# Designing an antibody Fv against an archaeal RelE/StbE toxin

The target is an archaeal mRNA interferase of the RelE/StbE family, the toxin of a type II toxin-antitoxin system, or possibly one domain of it.

Target sequence: MKYKIKTTKPFEKDFKNSNKNIREIAINKIEKLRNNPHSFKRLHGSLKGKYSLRVGEYRIVYAIDDDKKEVILYCLSHRKKVYERV

Starting Fv: VH: EVKLVESGGGLVQPGGSLRLSCATSGFTFKNYHMAWVRQPPGKALEWLAFISDSGPVVTTDYSASVKGRFTISRDNSQSILYLQMNTLRAEDSATYYCARLDKKVGAYAYWGQGTLVTVSA VL: QVLMTQTPLSLPVSLGDQASISCRSSQSLLDDDDINVLEWYLQKPGQSPKLLIYKASNRFSGVPDRFSGSGSGTDFTLKISRVEAEDLGVYYCFQDYGDEDTFGGGTKLEIK

Predicted complex (target, then binder):
């Protein structure tokens, strides 16, 4: 069962502004979301209902739409700033 | 002023259905996570269900006690939160509260006054 | 499921007393950034719950400084330095770090 990856404008801006090493790691890890998006860390508080995918010191925050089989990428943010991007 | 007002409670027979509403005002409803919490008479608070803000996708989660029987939903055009309750049981008798998560603190800072549901033969 | 155990179940006090309420969780509430995902709520008689403390030790806006939260991991404490009549009611700890959100069983603060 495969999920479609959808991006948002904030994610695209973050991705464009990240360094090459982070972008390369992010691409490889995003492909894992197509097969098993529920297996990564669930977030709490203001980001409850969303998930976090580790990319070095950065995190991809995403949500899962099981009805449409879509993964929505919200941002690519440093781990200490994830909850500041609400 | 943030306001949350629950309605739709009442007396219902076991096996019946009821839909609760939480009318909201004083904030941009679609941007906030919401929850339902209940309290049986004389007993502890029990979290029931969560619905995320309306980013590109809305997510939900449920306690095991109500999963499959209750459905949380939101109408962003009217700024109303709903709880559809099906297959009601006596243990579902409680006061039902809606609550809004405060974005900065990540906790439920705003609550309605509650609506009473009584499930009785 | 994370079990939240509060003690005592009932705490009779005289006005002006210090009160101390314990909450223990079945798993650590300390997240990857060393934040304790633990809240305290007060429900006064006939009222809706009110947020007092978030992240174990931070007072919510408008909460008097006689309320303080402490603890980490699995053991948490709410203290009231000088109980006033408006503090009477039921206190709940709450976590939303685990798979399901859970409240403690409550601690009733009441007059002797």
């Amino acid at each position: 069962m495969k999920y479609k990856i959808k991006t948002t404008k904030p994610f695209e801006k973050d991705f464009k502004n990240s360094n090459k090493n982070i972008r390369e790691i992010a691409i490889n890890k995003i492909e894992k979301l197509r097969n098993n998006p529920h297996s990564f860390k669930r977030l709490h508080g203001s980001l409850k209902g969303k998930y976090s995918l580790r990319v070095g010191e950065y995190r991809i925050v995403y949500a899962i739409d099981d009805d449409k089989k879509e993964v929505i990428l919200y941002c690519l943010s440093h781990r200490k700033k994830v909850y500041e991007r609400v | 002023e943030v306001k949350l007002v629950e309605s739709g409670g009442g007396l219902v027979q076991p096996g019946g259905s009821l839909r609760l509403s939480c009318a909201t005002s004083g904030f941009t409803f679609k941007n906030y996570h919401m929850a339902w919490v209940r309290q049986p008479p004389g007993k502890a608070l029990e979290w029931l269900a969560f619905i995320s803000d309306s980013g590109p996708v809305v997510t939900t989660d449920y306690s095991a006690s109500v999963k499959g029987r209750f459905t949380i939903s939101r109408d962003n055009s009217q700024s109303i939160l709903y709880l559809q309750m099906n297959t009601l049981r006596a243990e579902d008798s409680a006061t039902y509260y809606c609550a809004r998560l405060d974005k900065k603190v990540g906790a439920y800072a705003y609550w309605g006054q509650g609506t009473l549901v009584t499930v009785s033969a | 499921q994370v079990l939240m155990t509060q003690t005592p179940l009932s705490l009779p006090v005289s006005l002006g007393d210090q009160a101390s309420i314990s909450c223990r969780s079945s798993q650590s509430l300390l997240d990857d950034d060393d934040i304790n995902v633990l809240e305290w709520y007060l429900q006064k008689p006939g009222q809706s719950p009110k947020l007092l403390i978030y992240k174990a030790s931070n007072r919510f806006s408008g909460v008097p400084d006689r309320f303080s939260g402490s603890g980490s991991g699995t053991d948490f404490t709410l203290k009231i330095s000088r109980v006033e009549a408006e503090d009477l009611g039921v206190y709940y700890c709450f976590q939303d770090y685990g798979d399901e959100d859970t409240f403690g069983g409550g601690t009733k603060l009441e007059i002797k």

The site includes a lysine- and arginine-rich loop from Lys41 to Lys50, strand residues such as Asp65, Ile72 and Tyr74, and Arg79 and Tyr83 near the C-terminus. Binder residues carry H: (heavy) or L: (light), and target residues have no prefix. Numbering is sequential along each chain.

All structures and effects here are computed by a model that predicts and scores the interface, and none is measured.

## 1. L:D32Y and L:Y97T

With L:D32Y and L:Y97T, computed binding goes down from the start. L:Asp32 originally forms a salt bridge with Lys41, and L:Tyr97 rests against His44. The pair removes a charge and an aromatic ring, and either loss could explain why the model cannot place this design reliably.

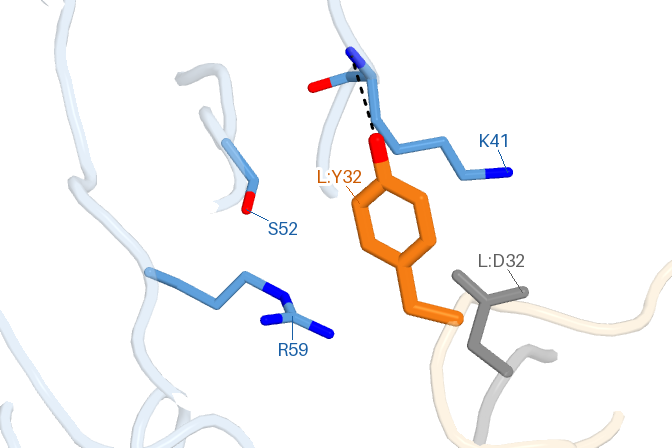
L:D32Y near Lys41, Ser52 and Arg59, with the old side chain gray, the new one orange and the target blue. Each close-up shows one of several predicted models, with close polar atoms joined by dashes; some don't hold up in repeat predictions, and the text doesn't count them.

## 2. H:P56N and L:Y97W

Combining H:P56N with L:Y97W is predicted to be neutral. H:Asn56 lies against Ile72 and Tyr74, as proline does. L:Trp97 keeps the His44 contact and also reaches Lys41, so there seems to be room for a larger ring. The start remains the running best.

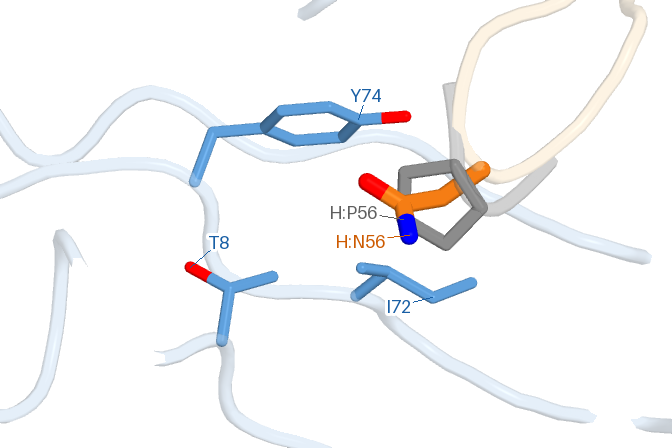
H:P56N beside Thr8, Ile72 and Tyr74.

## 3. H:K103S and L:D31T

H:K103S plus L:D31T is less likely to bind, by the model. In the running best, H:Lys103 only grazes Ser46, while L:Asp31 hydrogen-bonds to His44. That bond is the more obvious thing to lose, but the new pose is too uncertain to assign blame.

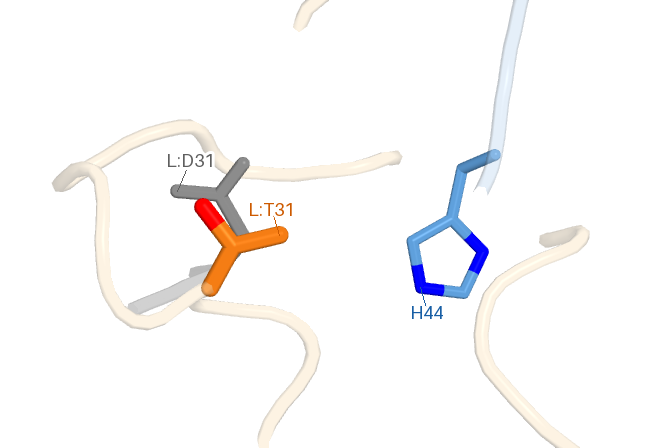
L:D31T next to His44.

## 4. L:D101P

Computed binding holds about level with L:D101P, which is not kept. Proline gives up the salt bridge to Lys48, and L:Asp32 loses its bridge to Lys41. However, L:Asp96 now pairs with Lys48, suggesting that a neighboring acid can cover for the missing one.

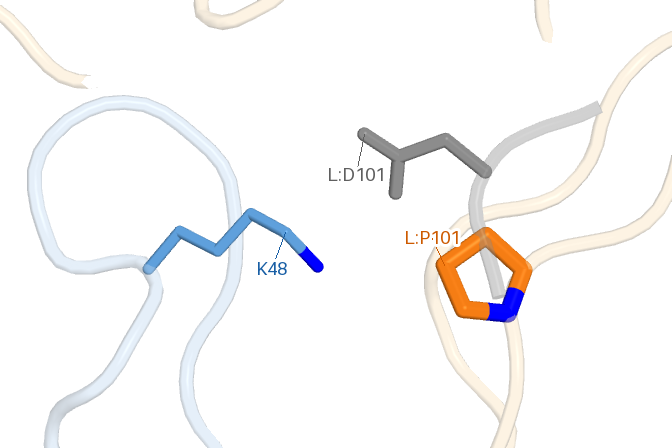
L:D101P next to Lys48.

## 5. H:V57T and H:L101N

H:V57T and H:L101N together are predicted to be neutral. Threonine, similar in shape to valine, keeps the Asp65 contact but loses Ile72. Leucine sits against Gly45, whereas asparagine just brushes Gly45 and Ser46. These modestly sized polar replacements appear tolerated, and the running best stays.

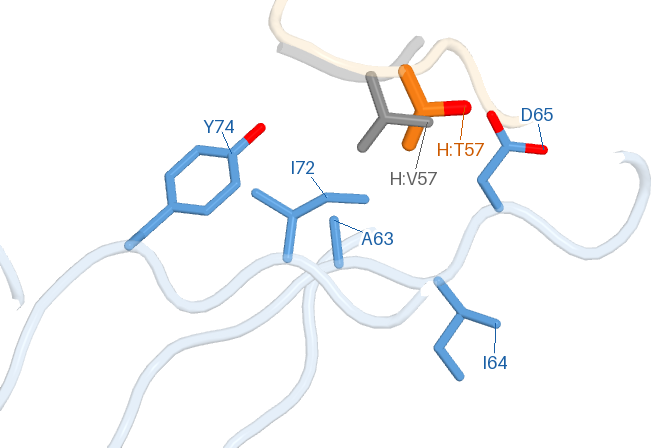
H:V57T among Ala63, Ile64, Asp65, Ile72 and Tyr74.

## 6. H:V57Y and H:L101N

Pairing H:V57Y with H:L101N is predicted to be deleterious, and no trustworthy pose emerges. Only H:57 differs from design 5, which implicates the tyrosine. Its ring is probably too bulky for the place valine occupies against Asp65 and Ile72.

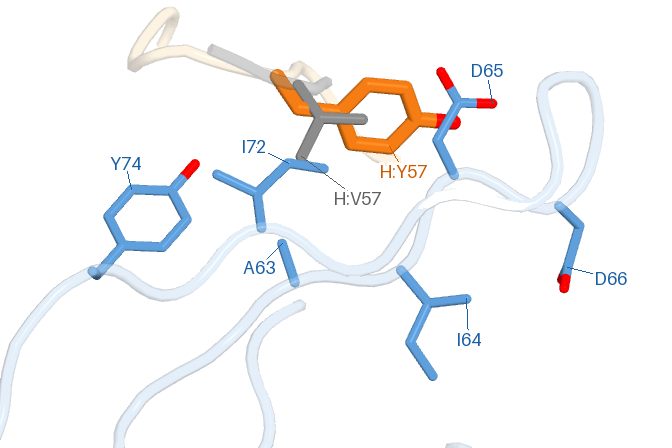
H:V57Y among Ala63, Ile64, Asp65, Asp66, Ile72 and Tyr74.

## 7. H:P56H

Computed binding goes up with H:P56H, making this the running best. Histidine in CDR-H2 retains proline's contacts with Ile72 and Tyr74, reaches Thr8, and adds a hydrogen bond to Tyr74 involving backbone. The fuller contact with this patch plausibly explains the gain.

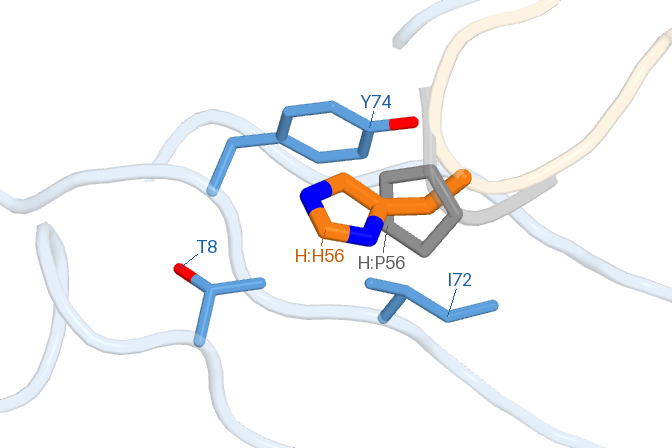
H:P56H beside Thr8, Ile72 and Tyr74.

## 8. H:L101I, H:G106A and L:D99S

The combination of H:L101I, H:G106A and L:D99S makes the design less likely to bind, by the model. H:Ile101 adds Ser46 to leucine's Gly45 contact, and H:Ala106, like glycine, only skims the target.

L:Ser99 cannot keep the aspartate's salt bridge to Arg42. H:Asp61 also loses its bridge to Arg42, and H:His33 touches Lys48 but drops its hydrogen bond to the Ser46 backbone. These polar losses may outweigh the extra packing.

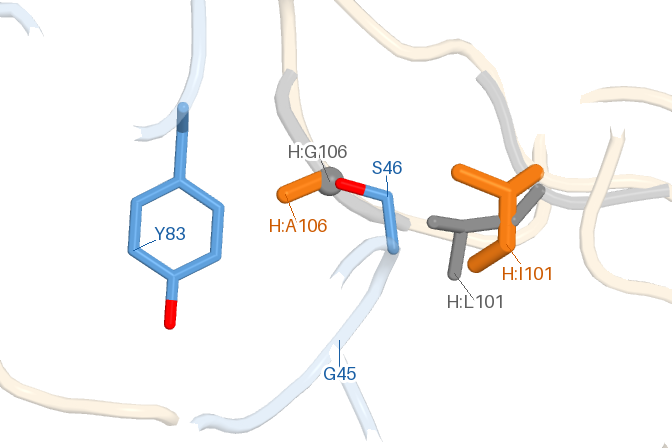
H:L101I and H:G106A near Gly45, Ser46 and Tyr83, with the old binder laid onto the new pose.

## 9. H:V57H, L:Y97F and L:D101Q

Under H:V57H, L:Y97F and L:D101Q, computed binding goes down. H:His57 keeps valine's contacts and adds a hydrogen bond to the Ile64 backbone. But L:Tyr97 hydrogen-bonds to Lys41 and touches His44 in the running best, while phenylalanine, lacking the hydroxyl, holds no steady contact. L:Gln101 meets Lys48 without a salt bridge. The light-chain losses are the likelier cause, though neither is isolated.

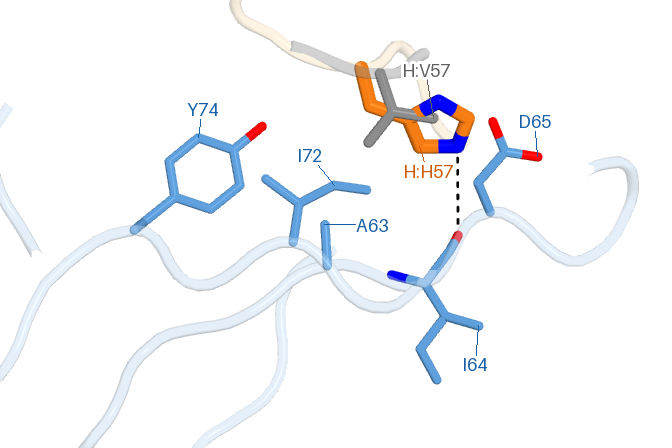
H:V57H among Ala63, Ile64, Asp65, Ile72 and Tyr74.

## 10. H:T59E, L:D31I and L:D101R

H:T59E, L:D31I and L:D101R are together predicted to be strongly deleterious, leaving the pose unresolved. H:Thr59 has only faint contact with Gly49 and Ile64. Isoleucine cannot make L:Asp31's hydrogen bond to His44, and arginine puts a positive charge where L:Asp101 pairs with Lys48. Repulsion is a reasonable suspect, but all three may contribute.

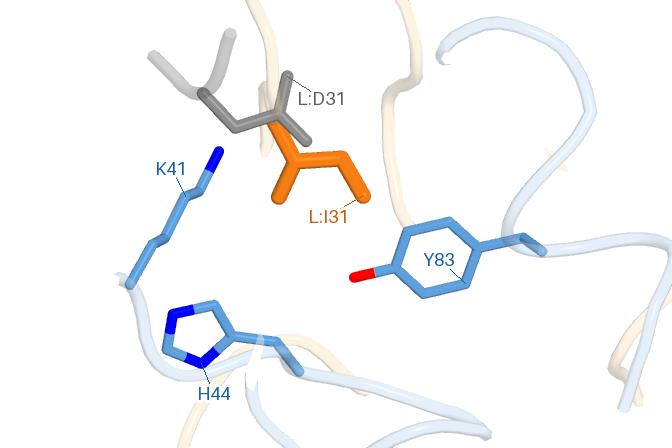
L:D31I near Lys41, His44 and Tyr83.

## 11. H:A107S and L:D99P

H:A107S with L:D99P is predicted to be beneficial, and both carry forward. Neither residue at H:107 contacts the target steadily. L:Pro99 leans on Arg42 in place of the salt bridge, and L:Tyr97 loses its packing against His44. The contacts do not explain the gain, although proline may help set the shape of CDR-L3.

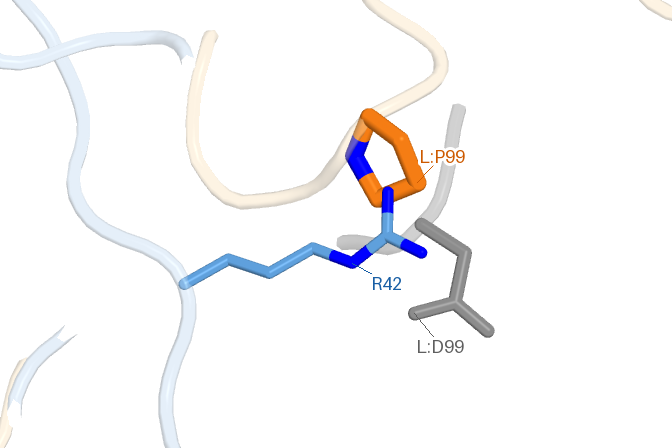
L:D99P next to Arg42.

## 12. H:D53E and L:D96S

Adding H:D53E and L:D96S gives a design more likely to bind, by the model, and a new running best. H:Asp53 pairs with Lys50 at the start but has no steady contact by this stage. Glutamate, one carbon longer, restores the bridge.

L:Ser96 gives up the aspartate's bonds to Lys48 and the Gly45 backbone, and only grazes His44. L:Asp101 still serves Lys48, which may make that loss affordable.

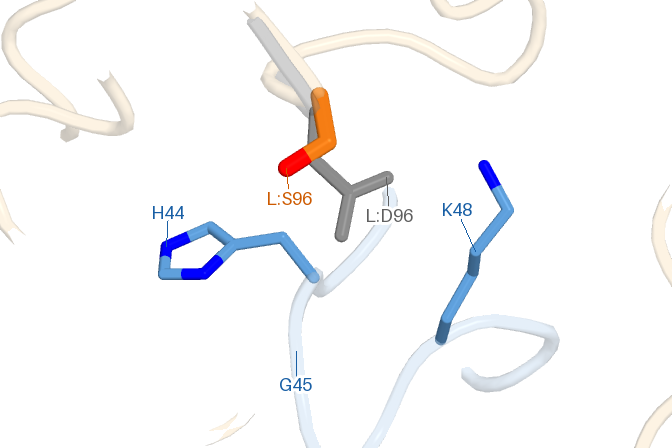
L:D96S near His44, Gly45 and Lys48.

## 13. H:H33S, H:H56M and L:Y97Q

Computed binding goes down sharply with H:H33S, H:H56M and L:Y97Q. Three rings disappear: H:His33, which touches Ser46 and bonds to its backbone, H:His56, which rests on Ile72 and Tyr74, and L:Tyr97, which bonds to Lys41. The model finds no dependable placement, and the individual effects cannot be separated.

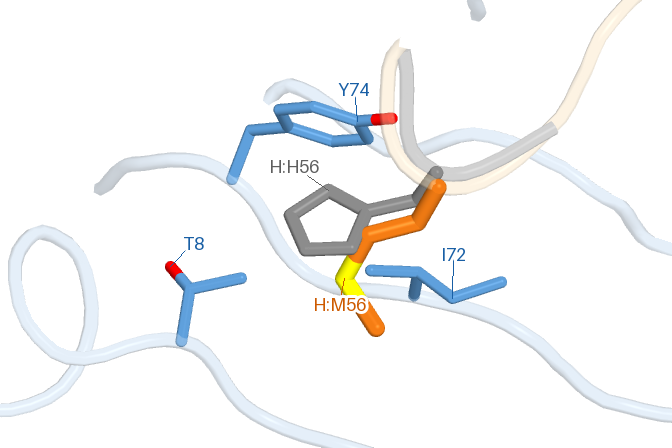
H:H56M beside Thr8, Ile72 and Tyr74.

## 14. H:V57I and L:D32S

With H:V57I and L:D32S, the Fv is far less likely to bind, by the model. H:Ile57 adds Ala63 and Ile72 to valine's Asp65 contact. L:Ser32 hydrogen-bonds to Lys41, which gains salt bridges to L:Asp31 and L:Asp33 but loses its bond to L:Tyr97. The contacts look richer and do not account for so large a drop.

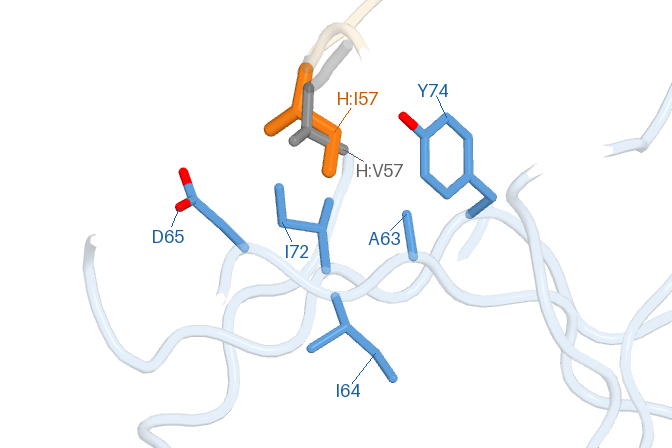
H:V57I among Ala63, Ile64, Asp65, Ile72 and Tyr74.

## 15. H:L101F

On its own, H:L101F is predicted to be strongly deleterious. Phenylalanine meets Gly45 and Ser46 just as leucine does, but L:Asp33 loses a salt bridge to Arg59. Perhaps the ring is too large for this close approach of CDR-H3 to the target loop and shifts the whole Fv.

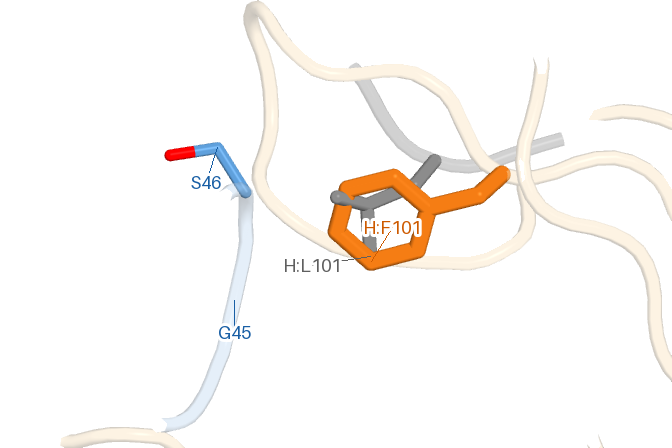
H:L101F against Gly45 and Ser46.

## 16. H:H56P, L:P99E and L:D101E

With H:H56P, L:P99E and L:D101E, computed binding goes up, and all three are kept. L:Glu99 preserves proline's Arg42 contact and backbone hydrogen bond with Lys48, while adding a salt bridge to Arg42. L:Glu101 maintains the bridge to Lys48, which H:Asp61 now joins, and H:Thr59 settles against Gly49.

In exchange, the restored H:Pro56 touches Ile72 without Tyr74, and the hydrogen bonds from L:Asp31 to His44 and L:Tyr97 to Lys41 disappear. Better charge pairing may outweigh these losses, but no substitution is isolated.

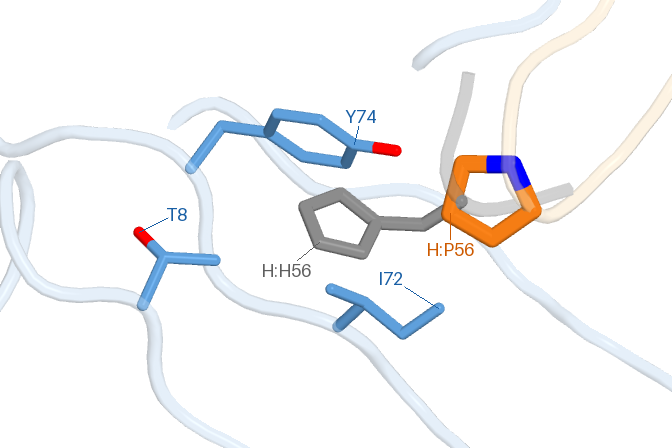
H:H56P beside Thr8, Ile72 and Tyr74.

## The resulting Fv

Design 16 is the overall best, with a confidently modelled interface, and is predicted to be far more likely to bind than the start. Its net substitutions are H:D53E, H:A107S, L:D96S, L:D99E and L:D101E.

Final Fv: VH: EVKLVESGGGLVQPGGSLRLSCATSGFTFKNYHMAWVRQPPGKALEWLAFISESGPVVTTDYSASVKGRFTISRDNSQSILYLQMNTLRAEDSATYYCARLDKKVGSYAYWGQGTLVTVSA VL: QVLMTQTPLSLPVSLGDQASISCRSSQSLLDDDDINVLEWYLQKPGQSPKLLIYKASNRFSGVPDRFSGSGSGTDFTLKISRVEAEDLGVYYCFQSYGEEETFGGGTKLEIK

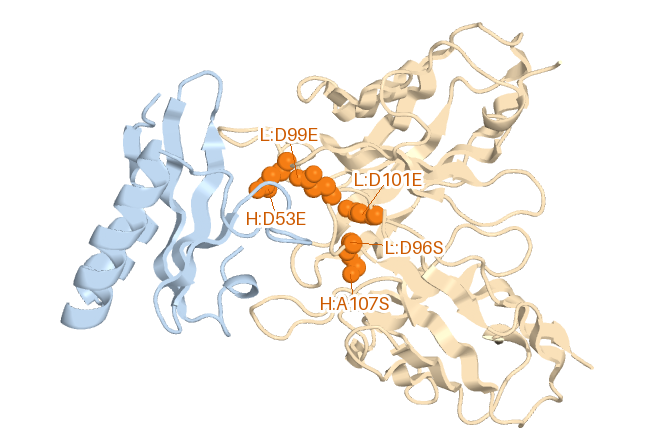
The final complex, with the target pale blue, the binder pale orange and side chains that differ from the start as orange spheres.

## What this target wants from a binder

The predictions favor acids facing the basic residues: H:Glu53 for Lys50, L:Glu99 for Arg42, L:Glu101 and H:Asp61 for Lys48, L:Asp33 for Arg59, and L:Asp34 for Arg79. Not every acid is required, since favored designs include L:Ser96 and L:Pro99.

Along the target loop, the model favors keeping H:His33 and H:Leu101 at Gly45 and Ser46, L:Asp31 at His44, and L:Asp32 at Lys41. L:97 seems to want a ring with a polar group, either tyrosine or tryptophan. At the strands, proline or histidine suits H:56, and compact valine or threonine suits H:57.

The clearest substitutions to avoid, by the model, are phenylalanine at H:101 and tyrosine at H:57. Arginine facing Lys48 and replacements of L:Asp31 or L:Asp32 also look unfavorable, though that evidence comes only from combined substitutions.